A glutamate projects from a loop just past a helix on the Tctex-type dynein light chain from Pythiaceae, offering a charged handle to a nanobody. The site continues along that helix, whose surface is mostly polar, to a nearby strand tryptophan. Every structure and binding outcome here comes from prediction, and none from measurement.

Target sequence: MPHNTKDFDFPLLKSDVTQIVQETVLSTLEGNAYDHKKVNDWTTTVAASCVDDLQKLSMNFKYIVTCFVRQRKGAGLELHSSSYWDEKTDGACIVSWENPTMSVVVSVYGIAITSSS

Starting nanobody: QVQLVESGGGLVQPGGSLRLSCAASGSSVSSLYVGWYRQAPGEQRESVASMGPRGLIYYADSVKGRFTISRDNAKNTVALQMNSLKPEDTAVYYCHAVELRIDTLEYYWGQGTQVTVSS

Co-folded model of the target and the binder:
Amino acid sequence: MPHNTKDFDFPLLKSDVTQIVQETVLSTLEGNAYDHKKVNDWTTTVAASCVDDLQKLSMNFKYIVTCFVRQRKGAGLELHSSSYWDEKTDGACIVSWENPTMSVVVSVYGIAITSSS
Amino acid sequence: QVQLVESGGGLVQPGGSLRLSCAASGSSVSSLYVGWYRQAPGEQRESVASMGPRGLIYYADSVKGRFTISRDNAKNTVALQMNSLKPEDTAVYYCHAVELRIDTLEYYWGQGTQVTVSS
């Protein structure tokens, strides 16, 4: 059915994925100061909303979305990932956002759904 | 370069209504993340309502059910319908836009329009 290789090329979605993430982060976090009582709900909302919107963008991928929020108090954070996947079809989109009180990193991984594999 | 001009502010009695409008130029509101912030004297600016280009809408808890954000792509405007106004809603209201570019966000603000809710 979906045998068009462009329909299963996650890197081609980078612009759309970035905008989905940016919009979701802005709608959830813009204008808020870091609040340890709310941050769990915020990260849950961002990740869940992103997954829902990504599915509407394309059903040809499995998605993993992670949302990291940290308070801006000078603590370092280093995030790394490594993947064994198909470099032609699979990929990741990493979006950073910050305001005066917090730093946010949202990672989206898209793994193409192929009928032959 | 995006420019934003607000209108529609004024004095209203508690329980009344106002409709704020924001005219945008330099970009289409259909491609922007747009919204409204407010700032009362001595307080921090807070987000009131926003709408993204894909249609995701946010409202602050304090205004849910009373305020409605909308956008008119033909007029290139964003509106905030404010009903059941309370004295606590008194503030300068700012139109706000974010241009969503790959790997960056560009932020724009209007001049603000005063809303005063007083008996």

Numbering runs sequentially along each chain, without an antibody scheme. Initially, binder Y33 in CDR1 rests on target L26 and S27, CDR2 gathers around target E23, and CDR3 reaches target Q22, W97 and the loop glutamate, E30. Each round mutates the reference, meaning the best nanobody so far.

## Round 1

G to D at position 52, L to R at 56 and L to W at 100: probable severe impairment on the target. No reliable pose emerges. In CDR2, G52 grazed target E23, while L56 packed against E23, T24 and S27. Aspartate may repel E23, and tryptophan in CDR3 may crowd the helix that L100 only brushed.

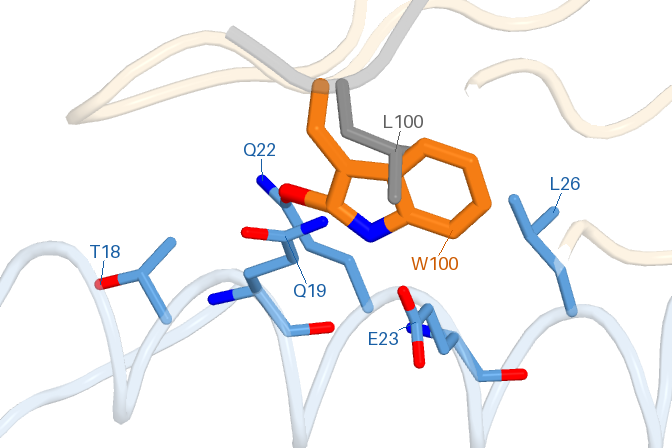
L to W at position 100 near target Q19, Q22, E23 and L26, with the old side chain gray, the new one orange and target residues blue. Each close-up shows one of several predicted models, with close polar atoms joined by dashes; the text goes by what most predictions agree on, which may be fewer bonds.

## Round 2

With P to L at position 53, L to Y at 56 and L to F at 100, the predicted grip is looser than before. The placement is uncertain. Binder P53 lay against target E23, so replacing it may loosen CDR2 just as two larger rings need room along the helix.

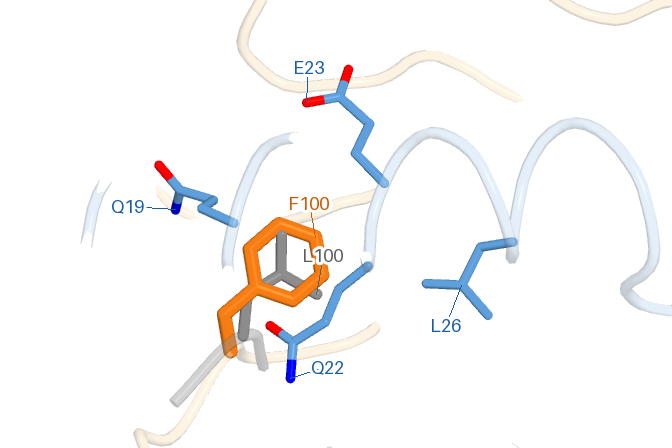
L to F at position 100 beside target Q19, Q22, E23 and L26.

## Round 3

Computed scoring places G to K at position 52, R to N at 54 and V to Y at 98 far below the reference. There is no trustworthy pose. Binder R54 packed on target I20 and E23, and V98 on L26. Asparagine may be too short and tyrosine too bulky, while any side chain at 52 may be hard to fit.

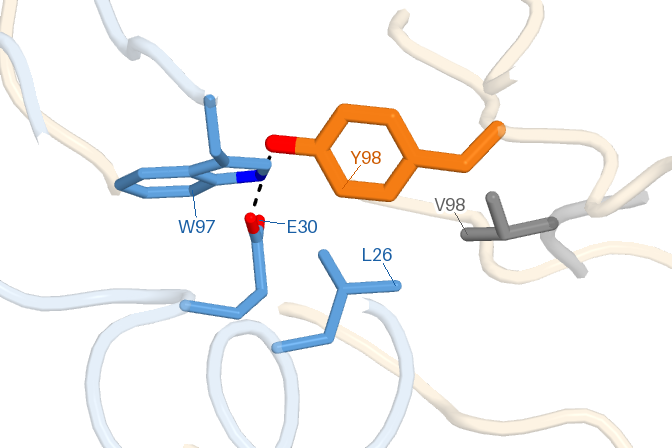
V to Y at position 98 near target L26, E30 and W97.

## Round 4

G to K at position 55 and V to L at 98: probable large improvement. Both carry forward, although neither new residue touches the target steadily. Previously, G55 grazed target E23 and V98 packed on L26.

The nanobody shifts, giving up P53's packing on target E23 and Y33's contacts with S27 and the L26 backbone. Binder L56 gains L26, while Y33 and framework S47 hydrogen-bond to E30. Hydroxyls suit a carboxylate, so the gain may come indirectly from this new seating.

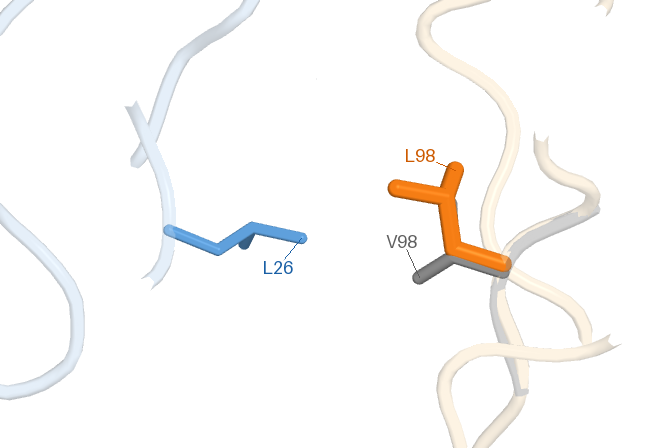
V to L at position 98 near target L26, with the old binder overlaid on the new pose.

## Round 5

With D to R at position 103 and L to M at 105, the modelled grip is much looser. These CDR3 residues lay along the target's V95 to E98 stretch, with D103 hydrogen-bonding to the S96 backbone. Arginine instead packs on target I94, and methionine on Q22 and W97. Binder Y107 also trades its W97 bond for one to E30. The lost bonds may outweigh the new contacts.

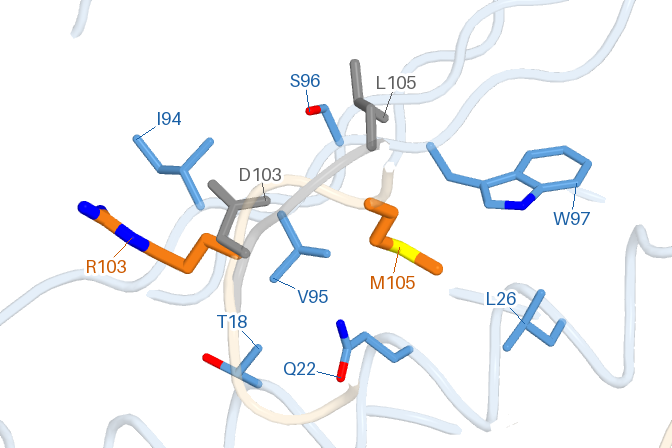
L to M at position 105 and D to R at 103 near target Q22 and I94 to W97.

## Round 6

Computed scoring puts L to I at position 98 and D to E at 103 about level with the reference, which stays. Isoleucine gains packing on target L26, but the longer acid loses the S96 backbone bond. As the pose shifts, binder Y33 and S47 release target E30, and Y33 picks up E23 and S27. These exchanges seem to cancel.

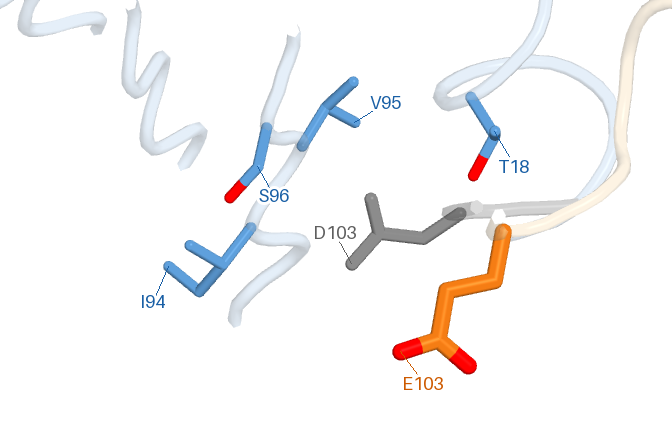
D to E at position 103 near target T18, I94, V95 and S96.

## Round 7

P to L at position 53 and R to L at 101: probable heavy impairment. The model finds no dependable pose. In this reference, binder R101 forms a salt bridge with target D16 and a hydrogen bond with Q19, neither of which a leucine side chain can supply. Losing the lightly touching proline may contribute too.

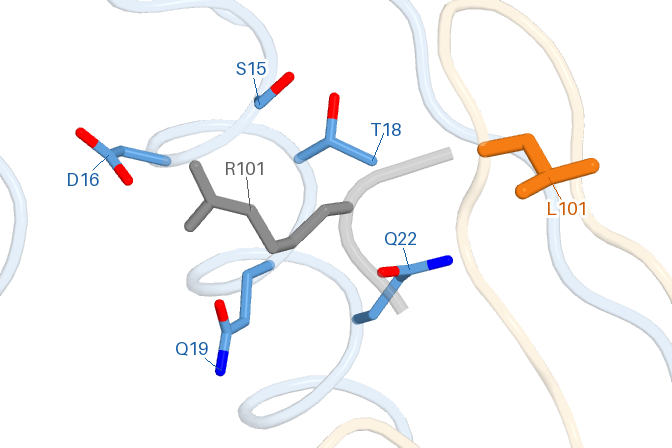
R to L at position 101, overlaid on the earlier pose near target S15, D16, Q19 and Q22.

## Round 8

With Y to K at position 33, R to H at 101 and D to V at 103, the expected grip is far looser. Lysine keeps tyrosine's packing on target L26 and forms a salt bridge with E30. However, the pose shifts, H101 and V103 only skim the helix, and their predecessors' bonds to target D16, Q19, Q22 and S96 disappear. One new charge pair apparently cannot compensate.

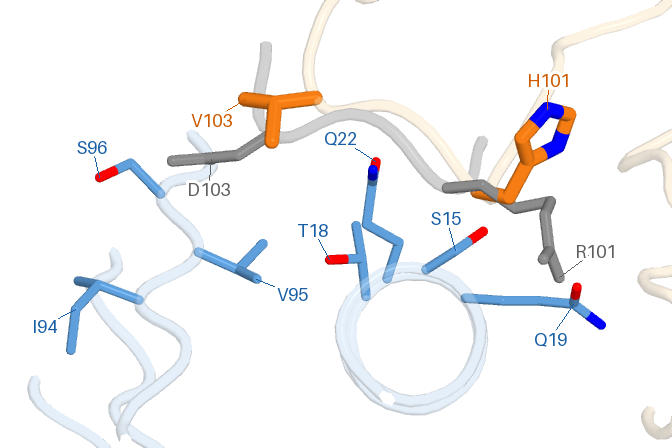
R to H at position 101 and D to V at 103 near target S15, Q19, Q22 and S96.

## Round 9

Computed scoring places L to G at position 100, R to S at 101 and L to D at 105 far below the reference. No convincing pose remains. Binder L100 covered target Q19 and Q22, and L105 covered S96 to E98. The mutations strip away that packing surface, shorten the residue that reached D16, and may bring an acid too near E98.

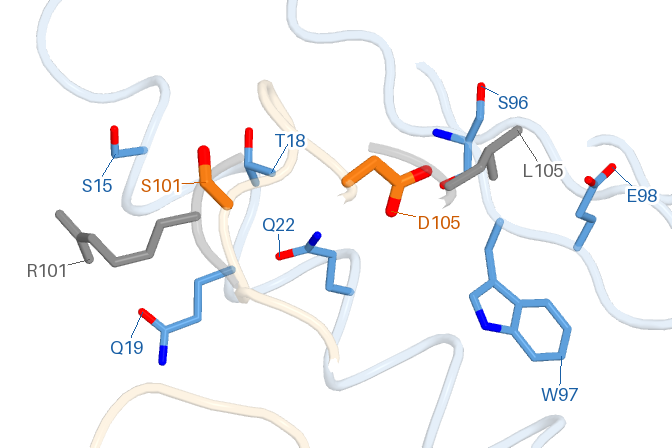
L to D at position 105 and R to S at 101, overlaid on the earlier pose near target Q19, Q22 and S96 to E98.

## Round 10

E to S at position 99, L to D at 100 and L to F at 105: probable major impairment. The pose is unresolved. Binder E99 bonded to target Q22 through its backbone, which serine could also do. The leucines are likelier suspects, since aspartate is poor at nonpolar packing and phenylalanine may fit awkwardly by target W97.

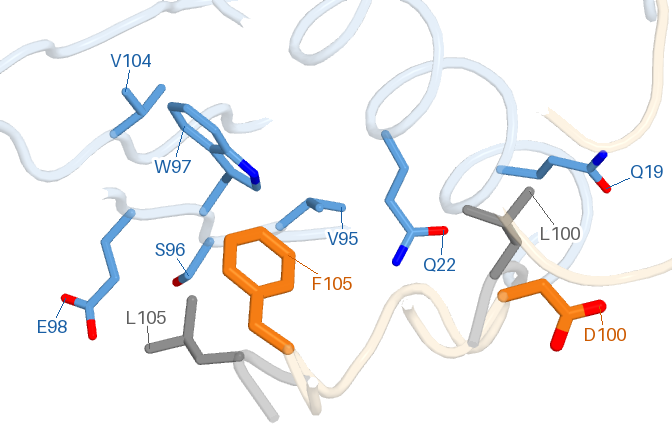
L to F at position 105 and L to D at 100, overlaid on the earlier pose near target Q19, Q22 and W97.

## Round 11

With L to H at position 56 and I to T at 57, the predicted grip is tighter, and both join the reference. Where L56 packed on target L26 and S27, histidine packs on E23 and D53, bonding to D53 and, through a backbone hydrogen bond, to E23. Its compact polar ring plausibly suits this acidic patch. T57 grazes S27, where isoleucine had no steady contact.

The pose moves again. Binder S50 gains a bond to target E30, while CDR3 loses some contact with S15 and Q22. Histidine therefore cannot take sole credit.

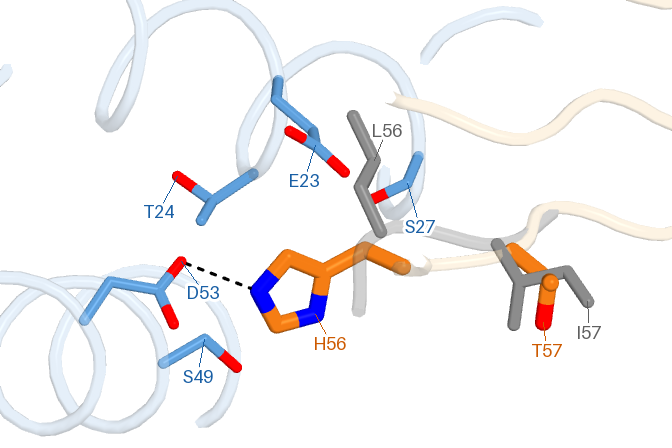
L to H at position 56 and I to T at 57 near target E23, S27 and D53, with the old binder overlaid on the new pose.

## Round 12

Computed scoring puts Y to F at position 33, L to N at 98 and Y to W at 107 far below the reference. No pose is credible. Binder Y33 hydrogen-bonded to target E30 and the backbone of L26 and S27, and phenylalanine lacks its hydroxyl. That is a plausible cause, though the other mutations, both at light contacts with L26, could matter.

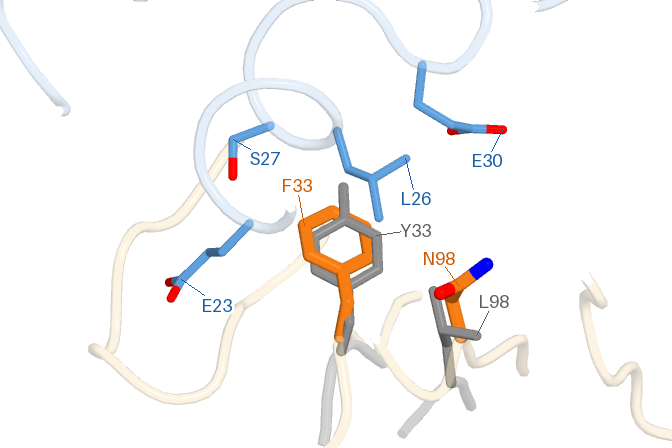
Y to F at position 33 and L to N at 98 near target L26, S27 and E30.

## Round 13

V to I at position 29, R to G at 101 and I to P at 102: probable improvement. All three carry forward. Position 29 in CDR1 has no steady contact before or after. By now, binder R101 retains only a backbone bond to target Q22, which glycine preserves. P102 adds another where isoleucine barely reached.

Flexible glycine beside rigid proline may shape a turn that fits Q22. Binder L105 also gains packing there, and Y33 and P53 on target E23, although L100 loses a bond to Q19.

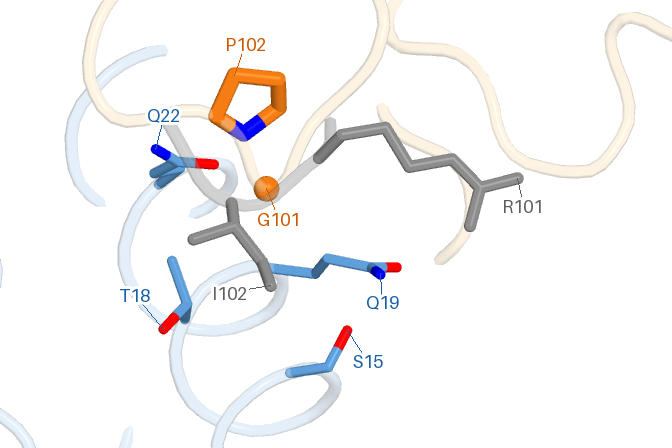
R to G at position 101 and I to P at 102 near target S15, T18, Q19 and Q22.

## Round 14

With R to N at position 54, G to Y at 101 and P to N at 102, the modelled grip is much looser. No clear pose forms. Binder R54's long side chain lay across target I20, E23 and D53, a mostly acidic surface that suits arginine. The other mutations may undo the turn at Q22.

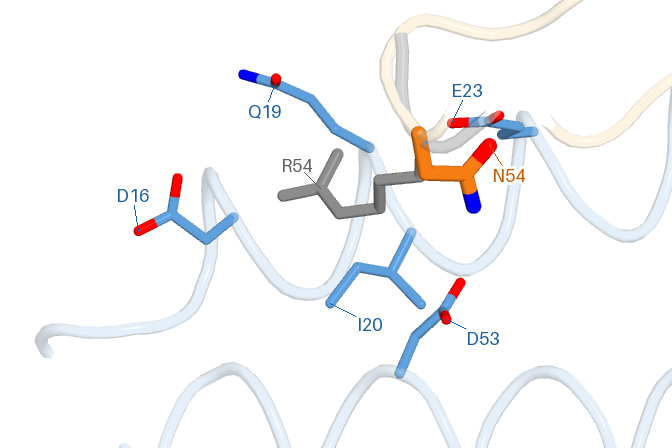
R to N at position 54, overlaid on the earlier pose near target I20, E23 and D53.

## Round 15

Computed scoring places Y to A at position 58, G to N at 101 and L to F at 105 far below the reference. In CDR2, Y58 covered target S27, E30 and G31, but alanine reaches only S27. N101 keeps the Q22 backbone bond, while F105 merely grazes Q22. Binder Y33 loses target E30, although Y37 gains a bond to it. Thinner packing around E30 may explain part of the drop.

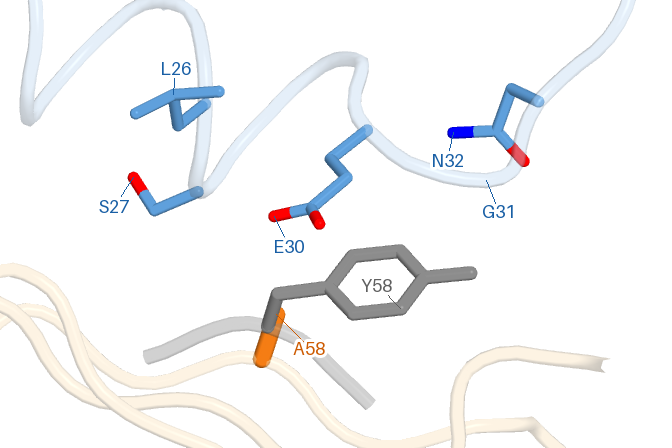
Y to A at position 58 near target S27, E30 and G31.

## Round 16

Y to L at position 33, T to L at 57 and G to R at 101: probable severe impairment. The model cannot place the binder reliably. Leucine lacks the ring and hydroxyl with which Y33 engaged target E23, L26, S27 and E30. T57 only brushed S27, and restoring arginine may strain the turn now that proline follows it.

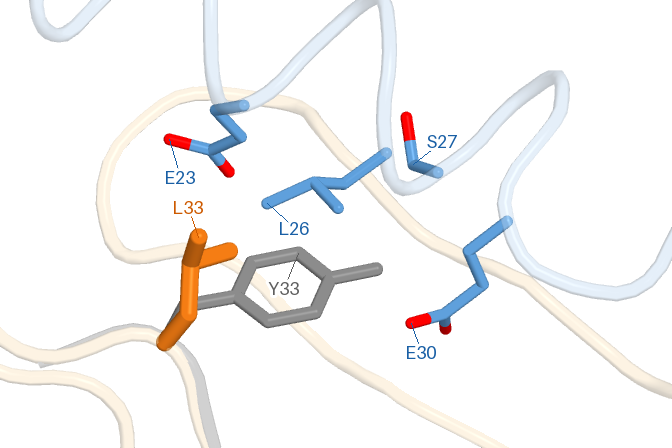
Y to L at position 33, overlaid on the earlier pose near target E23, L26, S27 and E30.

## What the predictions favor

The best design comes from round 13, with a confident modelled interface and predicted binding far better than the start's. It carries I29, K55, H56, T57, L98, G101 and P102.

Final nanobody: QVQLVESGGGLVQPGGSLRLSCAASGSSISSLYVGWYRQAPGEQRESVASMGPRKHTYYADSVKGRFTISRDNAKNTVALQMNSLKPEDTAVYYCHALELGPDTLEYYWGQGTQVTVSS

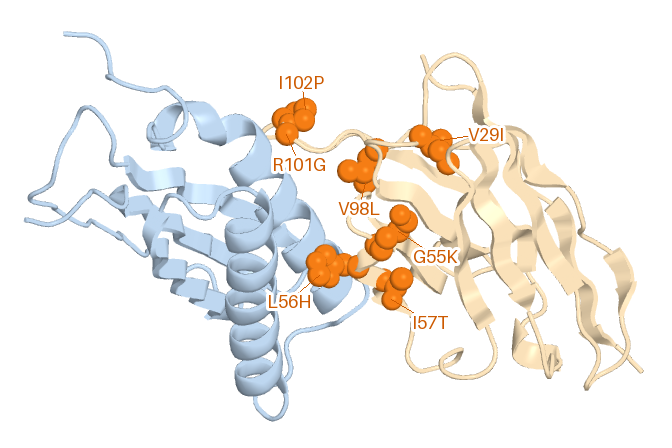
The final complex, with the target pale blue, the binder pale orange and side chains that differ from the start as orange spheres.

The predictions favor surrounding target E30 with hydroxyls from binder Y33, S47 and S50, with Y58 packed alongside. Over target E23 and D53, they favor the long, basic R54 and hydrogen-bonding H56, supported by P53 and a backbone bond from K55. Framework D61 adds a salt bridge to target K38.

In CDR3, they favor medium-sized aliphatic side chains: L98 on target L26, L100 on Q19 and E23, and L105 on Q22. The glycine and proline at 101 and 102 engage Q22 through backbone hydrogen bonds.

Variants are predicted to fare worse when they replace Y33, P53, R54 or Y58, put a charge at 52, put aromatics or acids at 100 or 105, or disturb the glycine–proline pair. Because every round combines mutations, these are patterns to follow, and no single substitution is isolated as the cause.